Client: The target is an archaeal PqqD family protein, or possibly one domain of it: MGVPMKFKTPVSKKLEMLIPKRLDVKWEKENGVVVVTFKKNFNRFEKFLHKILKGPENIRLRMDKQGTDIWELCDGKHSVKDICEAMNAKYREEMEPVPEKVSGFLQILLQRQLIRLERKNEKEN

The starting nanobody, numbered sequentially along its chain, is: EVQLVESGGGLVQAGGSLRLSCVASGITSDMLAPAWYRQPPGNERDWVATILDDLPNYADSVKGRFTVSRDNAKNTLYLQMNSLEPEDTATYYCWDYENKIWGQGTLVTVSS

Consultant: All structures and binding effects discussed here come from computed models of the complex, not from measurements.

Client: What happens in the first trial, L52F/E98R?

Consultant: Predicted binding is much weaker, and no reliable pose emerges. In the starting binder, L52 in CDR2 rests against the target's S103, while E98 in CDR3 forms a salt bridge with the target's R119. Arginine would turn that attraction into repulsion, and phenylalanine may fit poorly, but either replacement could be responsible. The starting design remains the baseline.

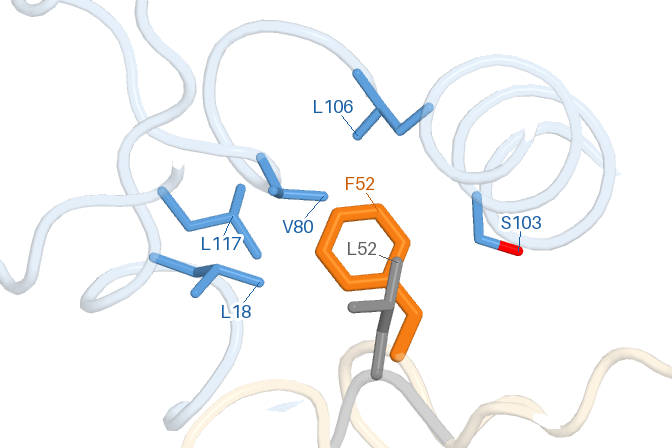
L52F near target L18, S103 and L106, with the variant laid onto the earlier pose, the old side chain gray, the new one orange and target residues blue. Each close-up shows one of several predicted models, with close polar atoms joined by dashes; a bond that most other predictions lack is treated as absent in the text.

Client: What about S29W/L32F, both in CDR1?

Consultant: The modelled interaction gets much weaker, so neither is kept. Binder L32 sits among the target's K14, M17, L18 and R119, whereas phenylalanine retains only R119. Tryptophan loses the hydrogen bond from S29 to that arginine and finds no stable partner. The binder's D30 also loses its salt bridge to target K14, suggesting that the bulky rings unsettle the loop.

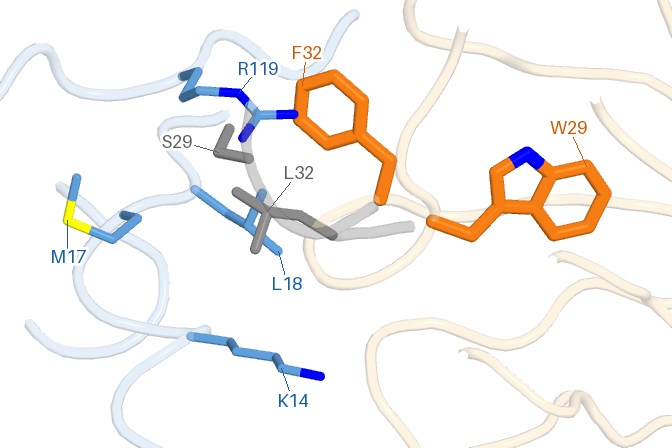
S29W/L32F with target K14, M17, L18 and R119.

Client: How does D30Q/L52T fare?

Consultant: Predicted binding is far weaker, with no dependable pose, and the baseline stands. Glutamine removes the charge that pairs binder D30 with target K14. Threonine offers less nonpolar surface than leucine beside the target's S103. Both are plausible costs, though this trial cannot separate them.

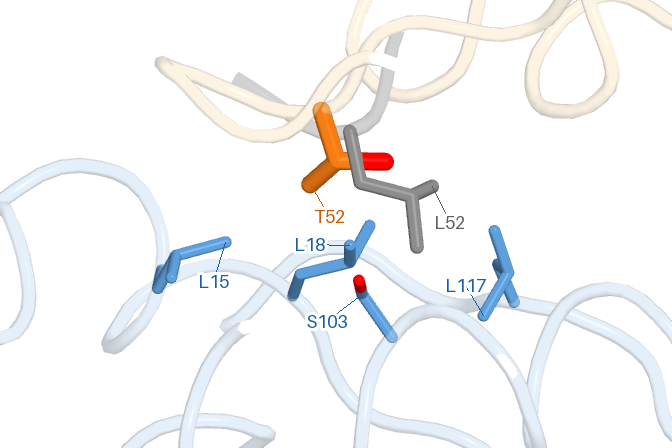
L52T near target L15, L18 and S103, with the variant laid onto the earlier pose.

Client: And L52M/D53H, in CDR2?

Consultant: Predicted binding is stronger, and this becomes the baseline. Where leucine met only the target's S103, methionine also reaches L18, L106 and Q107, perhaps because its unbranched side chain can bend along the helix. Histidine gives up the aspartate's hydrogen bond to target S12 and lies against K14 and L18. The binder's N57 also gains a hydrogen bond to the backbone of target G104. The broader packing may explain the gain, but the replacements share the credit.

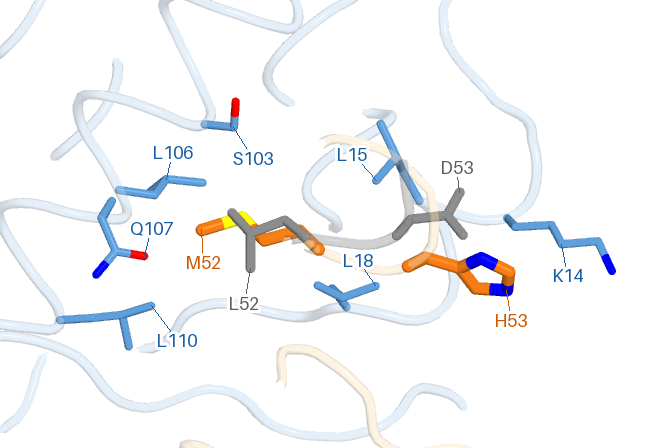
L52M/D53H with target K14, L18, S103, L106 and Q107.

Client: What does T28N/E98I do?

Consultant: The modelled interaction gets stronger, and both are carried forward. Binder E98 paired with the target's R119 but also lay near the negatively charged E122. Isoleucine removes that possible repulsion and nestles against target L18, L117, E118 and R119. In CDR1, N28 bonds to R119 through its backbone, where threonine had no lasting contact, and D30 takes over the salt bridge. The binder thus adds nonpolar packing while still giving the arginine an acidic partner.

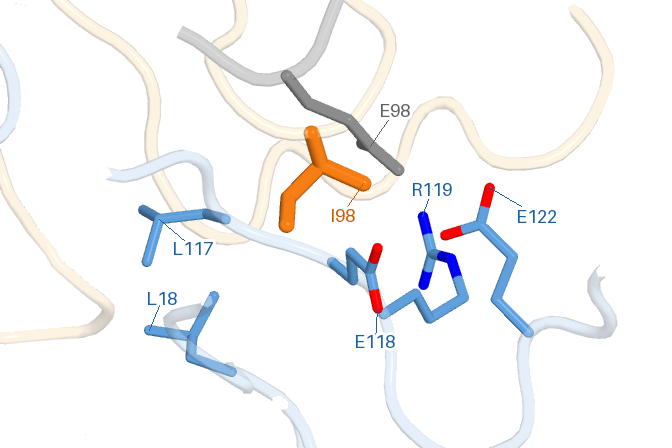
E98I with target L18, L117, E118, R119 and E122.

Client: How about N28K/Y97M/I98V?

Consultant: Here predicted binding is weaker, so the baseline is unchanged. Lysine loses the bond that N28 made to target R119. In CDR3, methionine touches the target's L110 and L117 but lacks the tyrosine's hydrogen bond to Q107. Valine, one carbon smaller than isoleucine, only grazes target L117 and R119. Reach and polar bonding may both matter here.

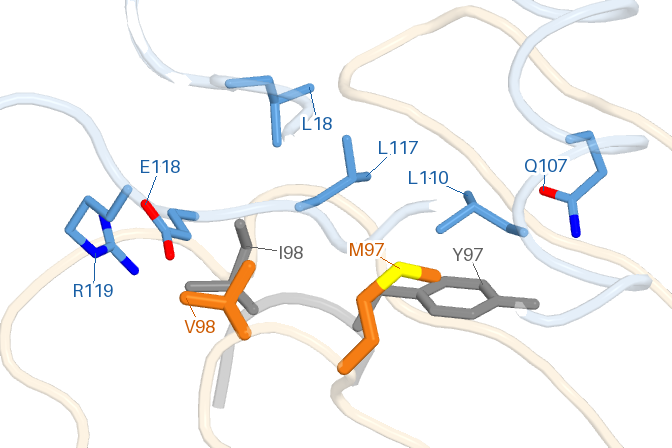
Y97M/I98V with target L18, Q107, L110, L117 and R119.

Client: What comes of S29A/H53G/D54N?

Consultant: Stronger predicted binding makes this the new baseline. Binder D54 only brushed the target's S12, but asparagine hydrogen-bonds to the backbone of P10 and S12 and rests against V11 and S12. Its amide can donate hydrogen bonds, which a charged aspartate cannot. Glycine surrenders the histidine's bond to target S12 and its packing on K14, yet may give CDR2 room to settle closer. Position 29 has no persistent contact before or after. None of the three is tested alone.

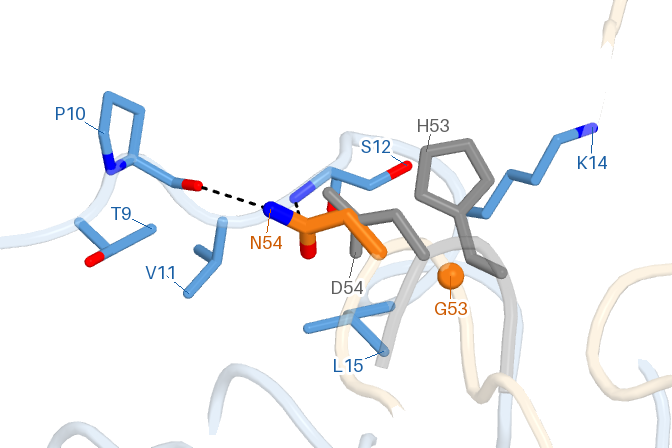
H53G/D54N with target P10, V11, S12, K14 and L15.

Client: What is the result of L55G/Y97D?

Consultant: The modelled interaction gets far weaker, with no trustworthy pose, and both are discarded. Binder L55 in CDR2 covers the target's L15, P99 and S103, and glycine has no side chain to do so. Binder Y97 bonds to target Q107 and Q111 while lying against L110 and L117. Aspartate would put a short, charged group beside those leucines, which is probably costly.

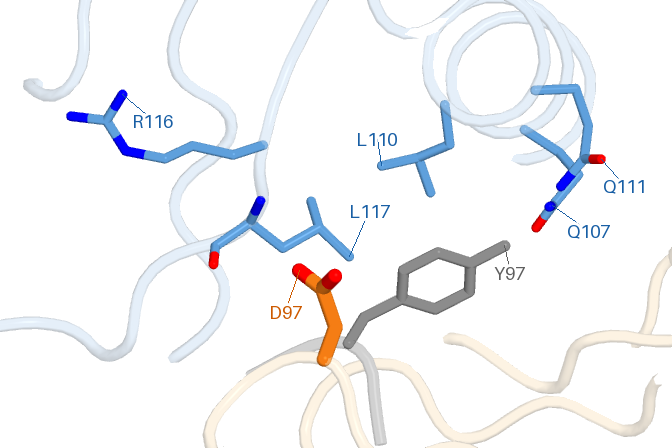
Y97D near target Q107, L110, Q111 and L117, with the variant laid onto the earlier pose.

Client: And L32K/N57D?

Consultant: Predicted binding is much weaker and the pose is uncertain, so the baseline stays. Lysine would bring a positive charge between the target's K14 and R119, where leucine packs against them and against M17 and L18. In CDR2, N57 bonds to target S103 and touches Q107. Aspartate keeps its shape but loses the donor group and adds a charge that may be hard to bury.

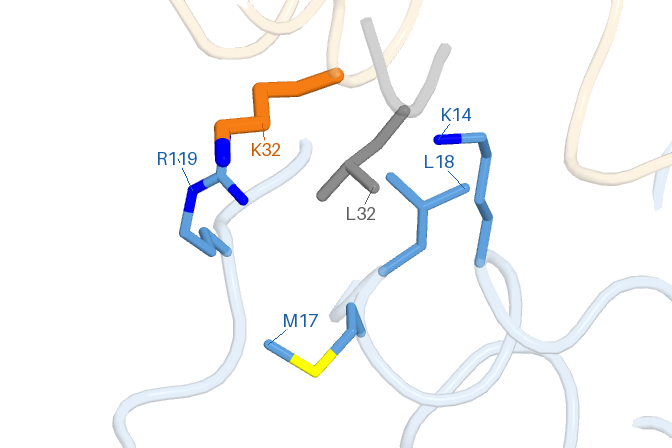
L32K near target K14, M17, L18 and R119, with the variant laid onto the earlier pose.

Client: What happens with N28Y/L32I/L55G?

Consultant: These give much weaker predicted binding and are dropped. Tyrosine scarcely reaches the target's R119, which N28 leaned on. Isoleucine, branching closer to the backbone than leucine, keeps target K14 and L18 but misses M17 and R119. Glycine at 55 abandons the target's L15, P99 and S103. With the salt bridge from binder D30 to R119 also gone, both loops appear to lose their grip.

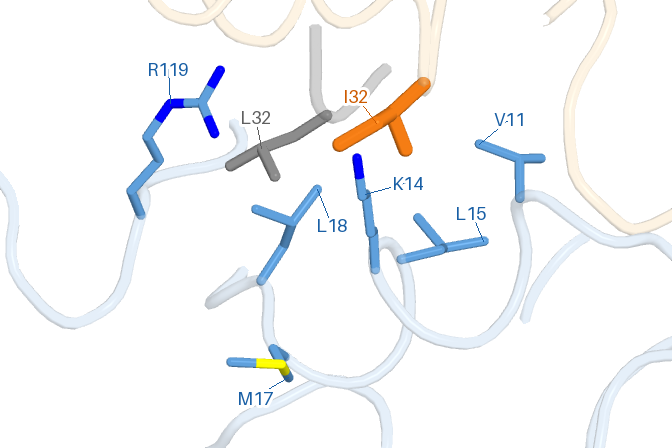
L32I with target K14, M17, L18 and R119.

Client: How does A33Y/N57Q compare?

Consultant: The modelled interaction gets weaker, and the baseline holds. Alanine in CDR1 touched only the target's L18, while tyrosine adds L110, L117 and a hydrogen bond to Q107. Glutamine keeps the bond to target S103 and adds one to the backbone of E100, but leaves Q107. Meanwhile, binder T50 loses its hydrogen bond to target Q107, and L55 slips off L15. The larger residues may be displacing useful contacts as they make their own.

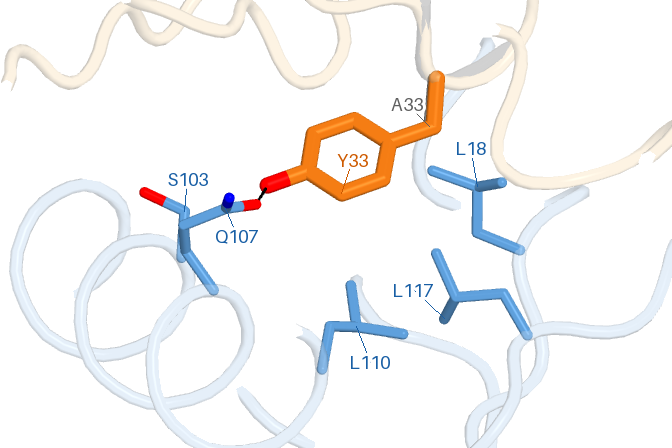
A33Y with target L18, Q107, L110 and L117.

Client: What about D30E/G53N?

Consultant: Predicted binding is far weaker, so neither stays. Binder D30 pairs with target R119 and bonds to K14 through its backbone, whereas the longer glutamate makes just a salt bridge to K14. Asparagine at 53 presses on target L15, which glycine only skimmed, but neighbouring N54 no longer packs against target S12. The binder's framework Y37 also loses its bond to target Q111. A shifted fit seems likely, though these changes do not fully explain so large a drop.

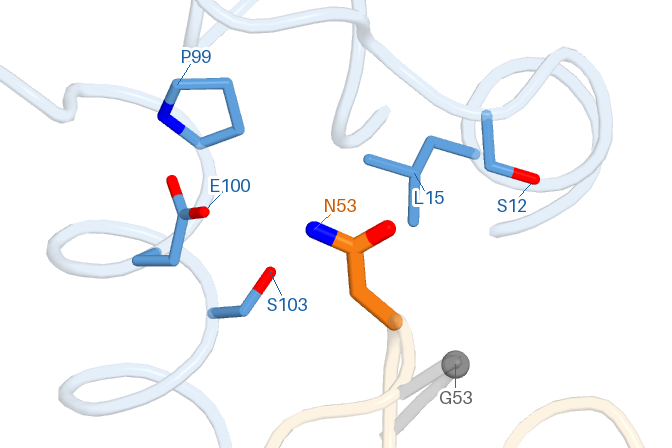
G53N near target S12, L15 and P99, with the old binder laid onto the new pose.

Client: What does A29V/M52L/G53D give?

Consultant: It gives weaker predicted binding, leaving the baseline in place. Valine, like alanine, finds no regular partner. The other replacements restore starting residues: leucine touches target L18 instead of methionine's S103, L106 and Q107, while aspartate bonds to S12 and rests on K14 and L15. Binder D30 loses its links to target K14 and R119, so the added contacts at 53 apparently do not cover the losses elsewhere.

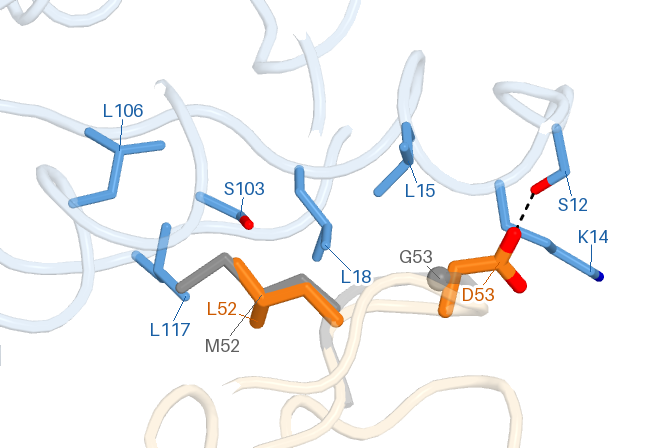
M52L/G53D with target S12, K14, L15, L18, S103 and L106.

Client: And L32W/L55F?

Consultant: The modelled interaction gets much weaker, and the pair is set aside. Tryptophan holds none of leucine's contacts with target K14, M17, L18 and R119, and the adjacent binder A33 leaves L18. Phenylalanine at 55 keeps target L15 and P99, trading S103 for E100. The contacts point more toward position 32, where a large ring probably fits poorly, but that remains an inference.

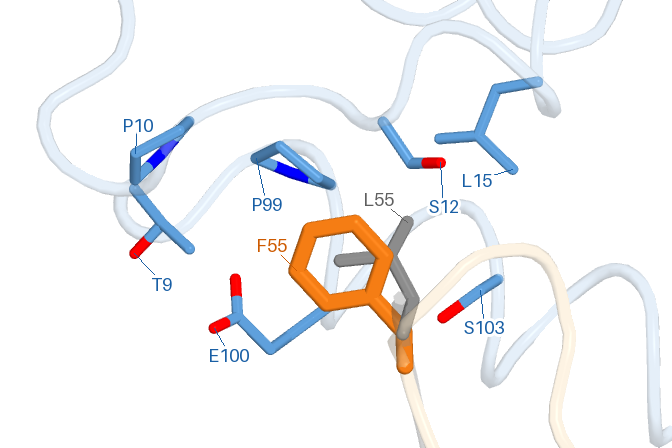
L55F with target L15, P99, E100 and S103.

Client: How does T50W/G53P turn out?

Consultant: Predicted binding is weaker, so the baseline carries on. In CDR2, tryptophan extends to the target's L110 and L117 but forfeits the threonine's hydrogen bond to Q107. Proline sits more firmly on target K14 and L15 than glycine, while restricting the loop's backbone. Binder A33 leaves target L18 and M52 leaves L106, suggesting that the added bulk or stiffness rearranges the fit.

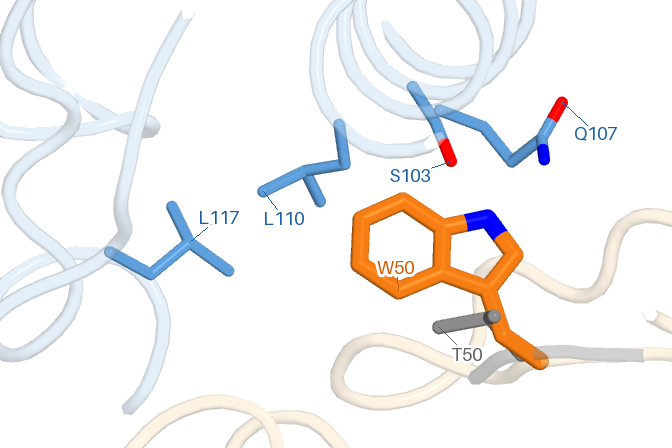
T50W with target S103, Q107, L110 and L117.

Client: What about Y97F/I98Y?

Consultant: The modelled interaction gets weaker, and neither is adopted. Without tyrosine's hydroxyl, position 97 loses its bonds to target Q107 and Q111, and touches only L110. Tyrosine at 98 keeps the target's E118 and R119 and bonds to E122, but no longer meets L18 or L117. The new polar contact seems a poor exchange for the lost bonds and leucine packing.

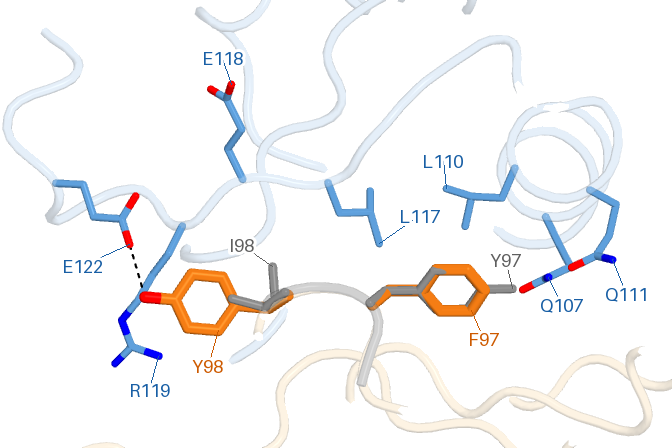
Y97F/I98Y with target Q107, L110, Q111, L117, R119 and E122.

Client: Which design is best overall?

Consultant: The baseline from the seventh trial, carrying T28N/S29A/L52M/D53G/D54N/E98I. Its predicted binding is much stronger than the starting design's, and its interface is modelled with confidence.

Its sequence is: EVQLVESGGGLVQAGGSLRLSCVASGINADMLAPAWYRQPPGNERDWVATIMGNLPNYADSVKGRFTVSRDNAKNTLYLQMNSLEPEDTATYYCWDYINKIWGQGTLVTVSS

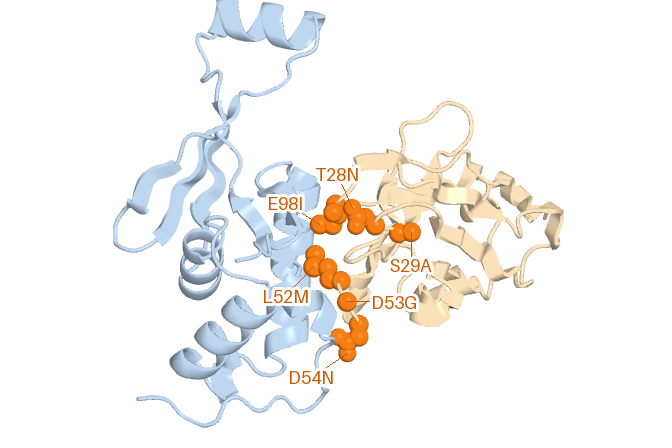
The whole final complex, with the target pale blue, the binder pale orange and side chains that differ from the start as orange spheres.

Client: What does this target want from a binder?

Consultant: The predictions favor medium-sized nonpolar side chains at the binder's main packing positions, though replacements always come in groups, so individual preferences are inferred. L32 fits among the target's K14, M17, L18 and R119. Flexible M52 follows the target helix at S103, L106 and Q107, L55 covers target L15 and P99, and I98 meets target L18 and the strand from L117 to R119.

They also favor well-placed polar groups. On the binder, that means a short acid at 30 for target R119, an amide at 54 for the backbone of target P10 and S12, and another at 57 for target S103. Binder T50 and Y97 supply hydroxyls for target Q107, with Y97 and framework Y37 also bonding to target Q111, and framework W47 packing against both glutamines.

The models argue for keeping binder positions 33, 50 and 53 small. They disfavor rings or a positive charge at 32, glycine at 55, acids at 57 or 97, and losing the tyrosine hydroxyl at 97. Extra contacts from a larger side chain are not expected to help when they displace those already holding the interface together.